The target is a VOC family protein from unclassified Methanomassiliicoccales, possibly a single domain of it: MDKVRAFDIPVDDMERAKNFYRSVFGWKIIPVPGSGGDFHAANTAPVDENGEVMIPGAINGGFYKRGTHGLEGTFLEIEVESVDECLKRVVSEGGEIIRPKNPILDIAFFSVVRDSEGNVLGLWENIEG

The starting binder is a nanobody, numbered sequentially along its chain: EVQLVESGGGLVQAGGSLRLSCAASGFTLSDFPTYWYRQAPGKEREWVAAISSSGSTKYADSVKGRFTISRDNSKNTVYLQMNSLKPEDTAVYYCNVRVVPSILGPYDYWGQGTQVTVSS

The predicted pose of the binder on its target:
């Protein structure tokens, strides 16, 4: 069973969004260094020294500048065992590939797809290390 | 803009001590976990110690009881106090911060490393 790993929320005004989510939900929102302010980590739960979310069932995510890579909406990232195999099933079941399999550093592969309903999803496969 | 700079390495006799520093610029270290790694010649890089944003710490078995990681937020610096050094501790020591909030912006920062040499 593939789990939801993260969320991605688009913003038009990063400071306004940070104020909203901090005030309404108490999230910890941290600029990602090197991003020029375009990406922020959105922590809903603390992470341990290995970077793992410490509260069962909680997920963390990020805020991104709307339009980045042509992406416009809130989307979920699904952790899968194999992006390659998942992409075959996505196409077979009426989805489409928006961004093909690509690496993230040495830690993961990702892809972006559209489901049968037209919603964007991210796919994440951990690289065994 | 974003930099991690290790310092404090050197040549030391077995049983001695060294304190390594990792100074950060361009971001706040306490917002993210910080890790120490080391790499001996001809060997793979290995994890040594970690400190979380909340200050909890963890150590590799080979260094427990001898090494202590700490952070000084006012100086934006993480330290590795290394006591009772052994020749097998000889390595280049690296600090590392890894930030991957989503598929849309992974960042992995490494310093250039500082050499620690422990003579018998």
């Amino acid at each position: 069973m593939d789990k939801v790993r993260a969320f991605d929320i688009p913003v038009d005004d990063m400071e306004r969004a940070k104020n909203f989510y901090r005030s309404v939900f108490g999230w910890k929102i941290i600029p990602v260094p090197g991003s020029g302010g375009d990406f922020h980590a959105a922590n809903t739960a603390p992470v341990d020294e290995n970077g793992e979310v410490m509260i069962p069932g909680a997920i963390n995510g990020g805020f991104y500048k709307r339009g980045t890579h042509g992406l416009e909406g809130t989307f979920l990232e699904i952790e899968v065992e194999s992006v390659d195999e998942c992409l075959k099933r996505v196409v077979s079941e009426g989805g489409e590939i928006i961004r093909p399999k690509n690496p993230i550093l040495d830690i993961a592969f990702f892809s972006v797809v559209r489901d049968s309903e037209g919603n964007v999803l991210g796919l994440w496969e951990n690289i065994e290390g | 803009e974003v930099q991690l700079v290790e310092s404090g390495g050197g040549l030391v006799q077995a049983g001695g001590s060294l304190r390594l520093s990792c100074a950060a610029s361009g971001f706040t270290l306490s917002d993210f976990p910080t890790y120490w790694y080391r790499q001996a010649p001809g060997k793979e890089r290995e994890w040594v110690a970690a400190i979380s944003s909340s200050g909890s710490t963890k150590y590799a078995d080979s260094v427990k009881g001898r090494f202590t990681i700490s952070r000084d937020n006012s100086k934006n610096t993480v330290y590795l106090q290394m006591n009772s050094l052994k020749p097998e501790d000889t390595a280049v020591y690296y600090c590392n911060v890894r930030v991957v909030p989503s598929i849309l912006g992974p960042y992995d920062y490494w310093g250039q490393g500082t050499q620690v040499t422990v003579s018998s």

All structures and effects here come from computational prediction and scoring of the interface, not from measurement.

What does G105A do in the binder's CDR3, where Gly105 only grazes the target's Val32? Predicted affinity rises, and this candidate becomes the incumbent. Ala105 rests against the target's Phe39, so the added methyl group probably supplies nonpolar contact that glycine cannot.

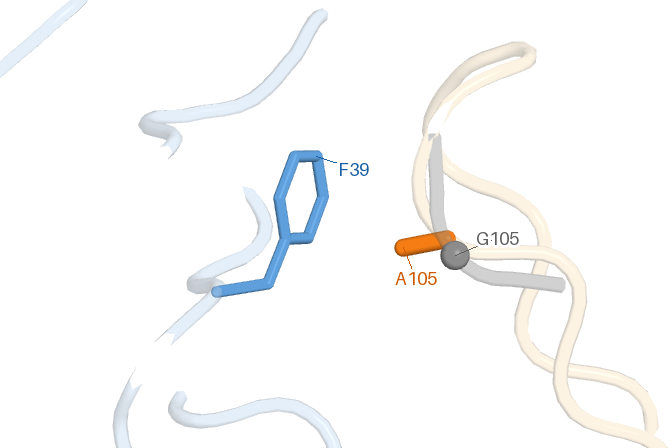
G105A beside the target's Phe39, with the old side chain gray, the new one orange and target residues blue. In every panel, a dashed line is a polar contact in that particular model; only those that persist from model to model count as bonds in the text.

And if A105F swaps that methyl on Phe39 for a whole ring? Predicted affinity holds about level, and alanine stays. Phe105 reaches both Val32 and Phe39 of the target, but the binder's Leu104 loses target Leu71 and its Val99 loses target Pro33. The gains and losses may cancel.

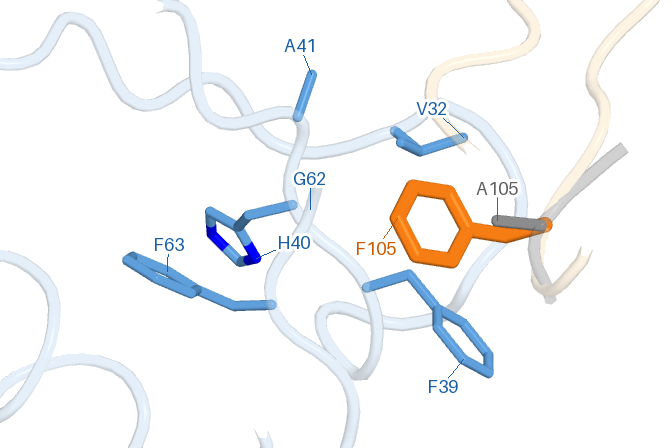
A105F with target Val32, Phe39 and Ala41.

What about V99I/I103A, both in CDR3? Val99 lies against the target's Val32 and Pro33, while Ile103 touches its Glu77, Ile104, Phe110 and Trp124 and makes a backbone hydrogen bond to Glu77. The predicted effect is positive, and both edits enter the incumbent. Ile99 keeps the same partners, and Ala103 gives up only the packing against Glu77. A smaller side chain may sit more comfortably beside that carboxylate, though neither edit can be credited alone.

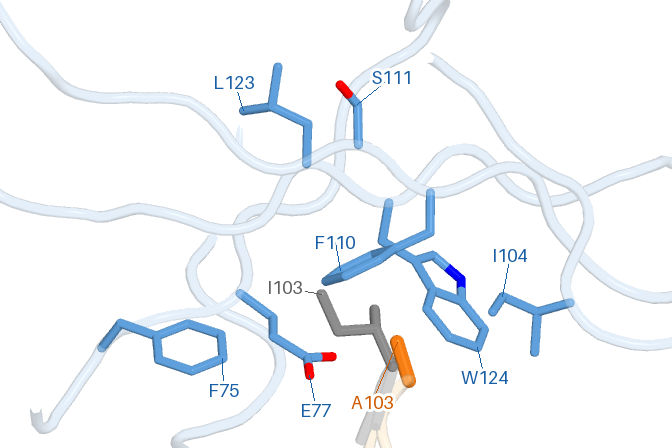
I103A among target Glu77, Ile104, Phe110 and Trp124.

How does S102Y fare, given that the binder's Ser102 hydrogen-bonds to the target's Asp8? Predicted affinity falls sharply. Tyr102 contacts target Phe39, His40, Gly61 and Gly62 and bonds to the backbone of His40 and Phe63, but the Asp8 bond is gone. The binder's Ile99 and Pro101 also leave target Val32, suggesting that the ring displaces the loop.

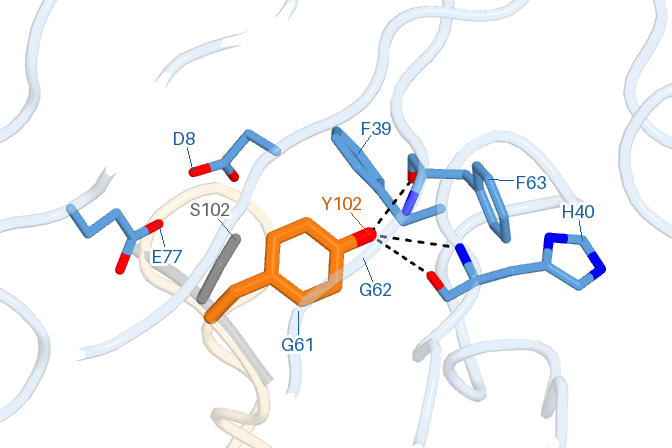
S102Y with target Asp8, Phe39, His40 and Phe63.

Next door, the binder's Leu104 nestles among the target's Asp8, Phe39, Tyr64, Leu71 and Phe75, so what follows from L104P? The predicted effect is strongly negative. Pro104 retains only Asp8 and Phe39. Proline is probably too short to fill this largely hydrophobic pocket, and it restricts the backbone as well.

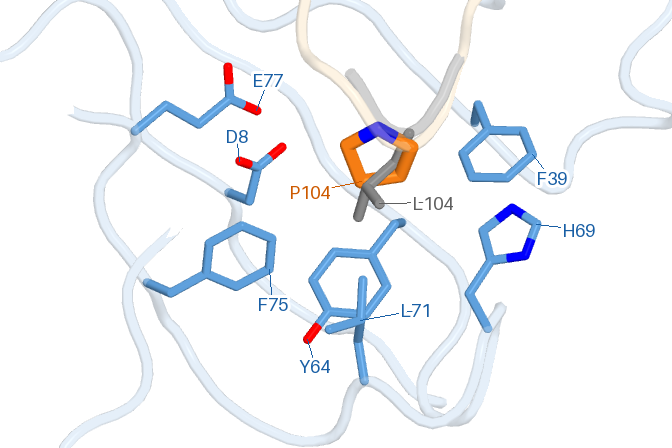
L104P with target Phe39, Tyr64, Leu71 and Phe75.

What of P33R/L104H, which changes the same leucine along with the binder's Pro33, a CDR1 residue at the fringe of target Val47 and Asp48? Predicted affinity falls steeply. The model cannot place this binder reliably, so there are no contacts to interpret. A polar histidine may suit the pocket poorly, but the arginine could also be responsible.

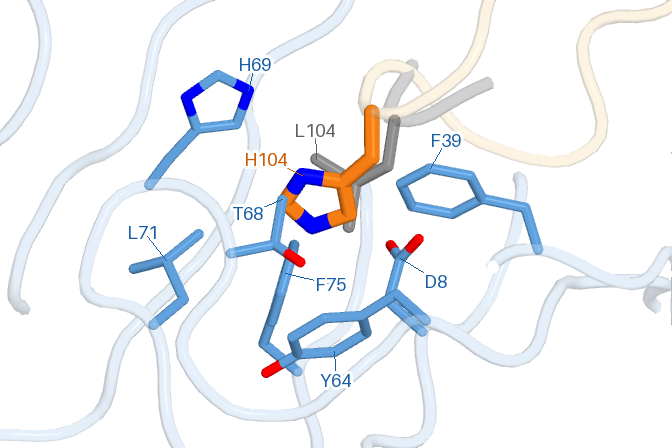
L104H with target Phe39, Tyr64, Leu71 and Phe75.

Suppose the candidate is K58R/L104F, again changing the pocket leucine, plus CDR2's Lys58, which lies against target Glu49 and hydrogen-bonds to Asn50? Here predicted affinity falls. Arg58 preserves those interactions, and Phe104 keeps the pocket's hydrophobic residues while losing Asp8. A flat ring may fit less well than branched leucine, although the two edits cannot be separated.

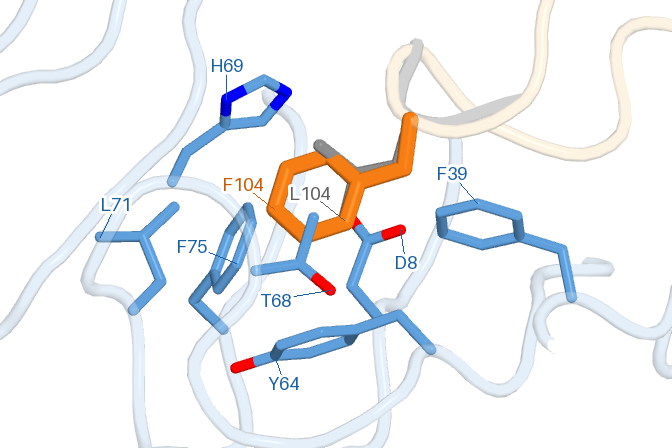
L104F with target Asp8, Phe39, Tyr64 and Phe75.

Where does T57R/Y109N lead? CDR2's Thr57 hardly reaches target Glu49, and CDR3's Tyr109 hydrogen-bonds to the backbone of target Pro33. The result is a large fall in predicted affinity. Arg57 remains peripheral, Asn109 finds no stable partner, and the binder's Phe32, Ile99 and Pro101 lose contacts with target Val32 or Pro33. The tyrosine is the likelier loss, since it seems to help hold this target loop.

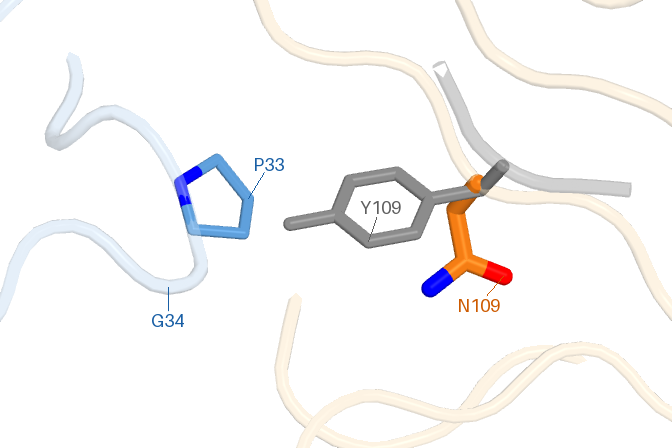
Y109N beside target Pro33 and Gly34.

The binder's Tyr107 lies along Val32, Gly34 and Ser35 of that target loop, so how does Y107N compare? Its predicted effect is negative. Asn107 touches only Val32, and is presumably too small to cover the loop as the ring does.

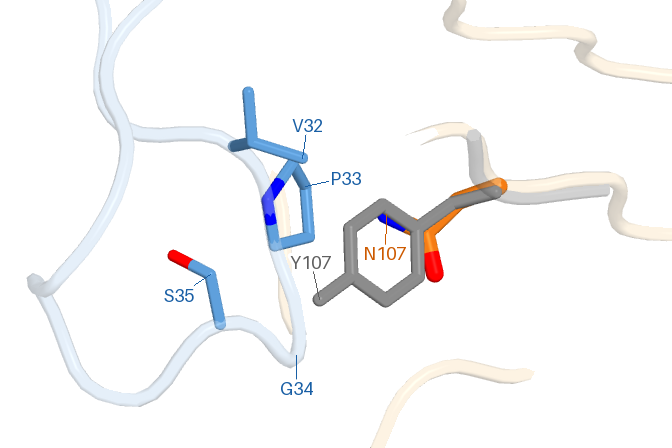
Y107N along target Val32, Gly34 and Ser35.

What happens with I99S, where the binder's isoleucine meets target Val32 and Pro33? Predicted affinity is essentially unchanged, and Ile99 is retained. Ser99 leaves both partners, while the binder's Val100 gains a backbone hydrogen bond to target Arg5 and a contact with target Ile104. Such rearrangement may make up for the lost packing.

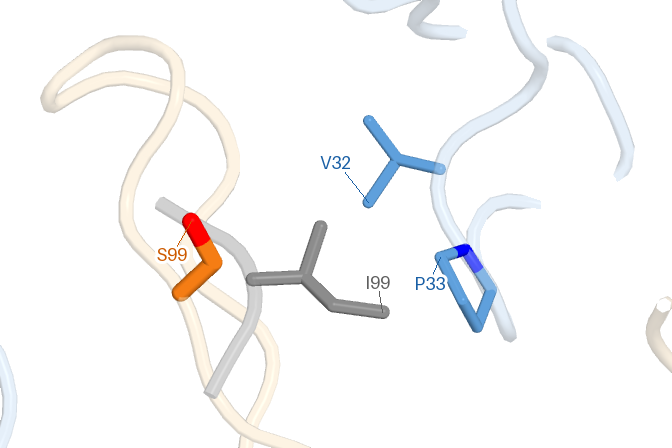
I99S beside target Val32 and Pro33.

How about D31N/S102R, with CDR1's Asp31 resting on target Ile30 and Ser102 bonded to target Asp8? Predicted affinity falls a long way, and no trustworthy binding arrangement emerges. Arginine might seem a natural partner for aspartate, but the tyrosine result suggests that bulk is unwelcome here. A contribution from Asn31 cannot be excluded.

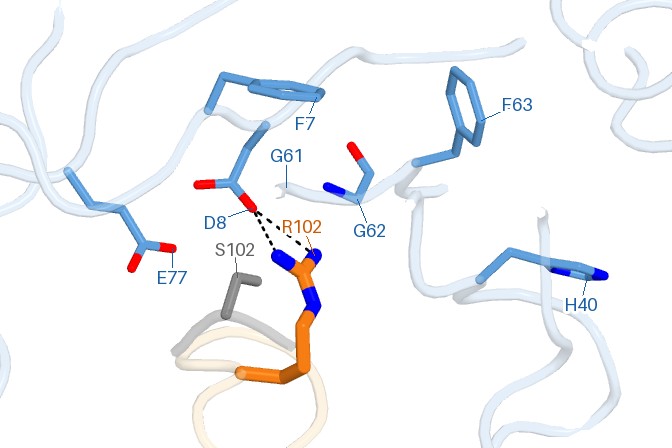
S102R with target Asp8, His40 and Glu77.

What comes of Y35L/A105L, when CDR1's Tyr35 skims target Glu49, Asn50 and Gly51 and Ala105 sits on target Phe39? The predicted effect is heavily negative. Leu35 stays marginal, and Leu105 touches Phe39 while the binder's Leu104 loses it. Leu105 may nudge its neighbour aside, but phenylalanine is tolerated there, so size alone is no explanation and Leu35 may share the blame.

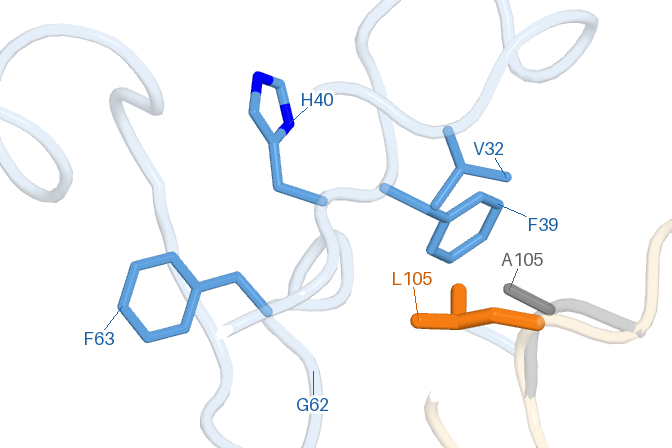
A105L with target Val32 and Phe39.

Now consider I51G/D108F: what changes when CDR2's Ile51 scarcely meets target Glu49, and CDR3's Asp108 touches target Leu105 near the like-charged target Asp106? Predicted affinity falls. Phe108 adds contact with target Ile107, but the binder's Arg98 loses both that residue and its salt bridge to Asp106. This may outweigh any relief of repulsion, and Gly51 could also loosen the nanobody's fold.

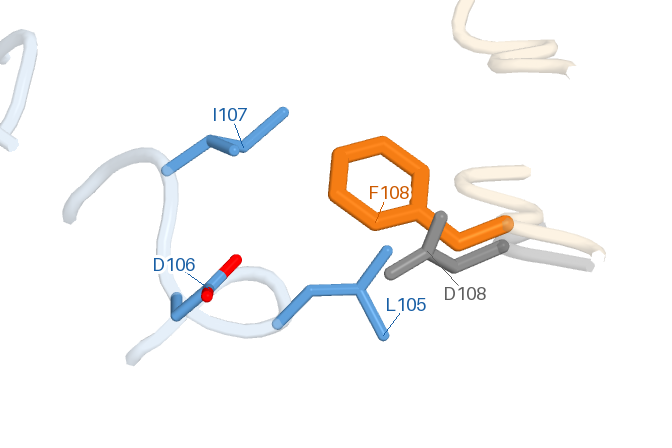
D108F with target Leu105, Asp106 and Ile107.

What does Y107F do to the binder's contact with target Val32, Gly34 and Ser35? Predicted affinity stays much the same, and tyrosine remains. Phe107 shifts to cover target Val32 and Pro33, which the binder's Ile99 vacates. Set beside the asparagine result, this suggests that the ring matters more than its hydroxyl.

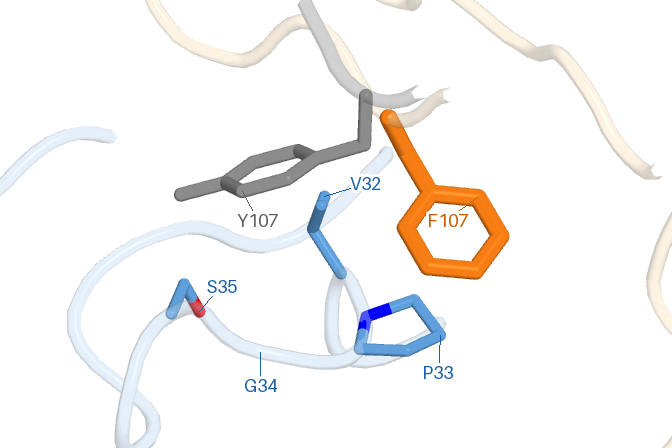
Y107F along target Val32, Pro33, Gly34 and Ser35.

And P106A, at a CDR3 proline that leans on the target's Ile104 and Leu105? Predicted affinity rises, so Ala106 joins the incumbent. It touches only Leu105, and the contacts therefore do not explain the gain. Perhaps a freer backbone lets the loop settle better.

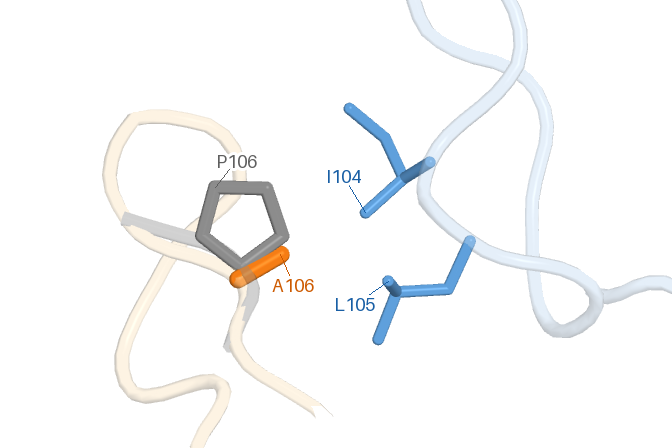
P106A beside target Ile104 and Leu105.

What does P33L/Y35R bring to CDR1? The binder's Pro33 brushes target Asp48, Glu49 and Gly51, and in this incumbent Tyr35 hydrogen-bonds to the backbone of Glu49. The predicted effect is positive, and both edits are kept. Leu33 lies against Glu49, whereas Arg35 loses the hydrogen bond and only skirts Asn50. Added packing or a positive charge near this acidic loop could be responsible, and neither is tested alone.

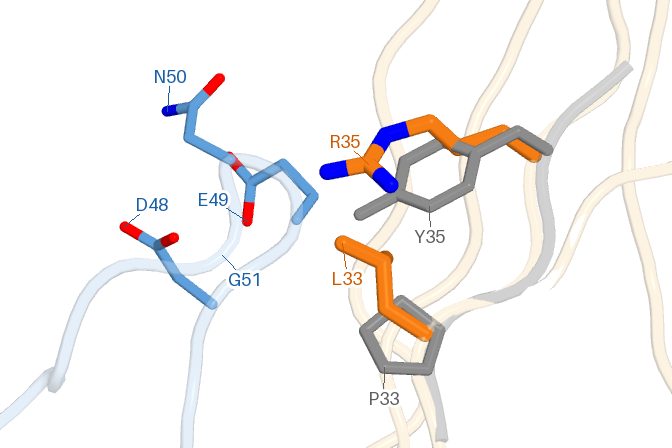
P33L/Y35R with target Asp48, Glu49, Asn50 and Gly51.

That candidate is the best overall. It carries P33L/Y35R/V99I/I103A/G105A/P106A, and its predicted affinity is far above that of the start, with a confidently modelled interface: EVQLVESGGGLVQAGGSLRLSCAASGFTLSDFLTRWYRQAPGKEREWVAAISSSGSTKYADSVKGRFTISRDNSKNTVYLQMNSLKPEDTAVYYCNVRIVPSALAAYDYWGQGTQVTVSS

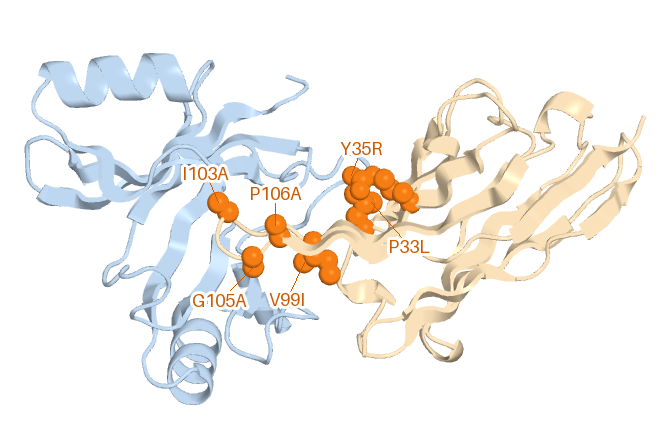
The whole final complex, with the target pale blue, the binder pale orange and the changed side chains as orange spheres.

So what does this target want? The predictions favor an interface carried mainly by CDR3. Binder position 104 does best with leucine in the pocket of target Phe39, Tyr64, Leu71 and Phe75, and position 102 with a small serine that hydrogen-bonds to target Asp8 and Glu77. Alanine suffices at 103 and 105 and is preferred to proline at 106, while 99 is forgiving.

Around this core, the predictions favor an aromatic ring at binder position 107 and tyrosine at 109 against the target's Val32 to Ser35 loop, with the binder's Arg98 paired to target Asp106. The binder's Leu33, Arg35 and Lys58 make a favorable set facing the acidic loop around target Glu49. The changes to avoid are bulk at 102, proline at 104 and loss of the ring at 107 and, on the weaker evidence of paired edits, other replacements at 104, loss of Tyr109 or disruption of the salt bridge.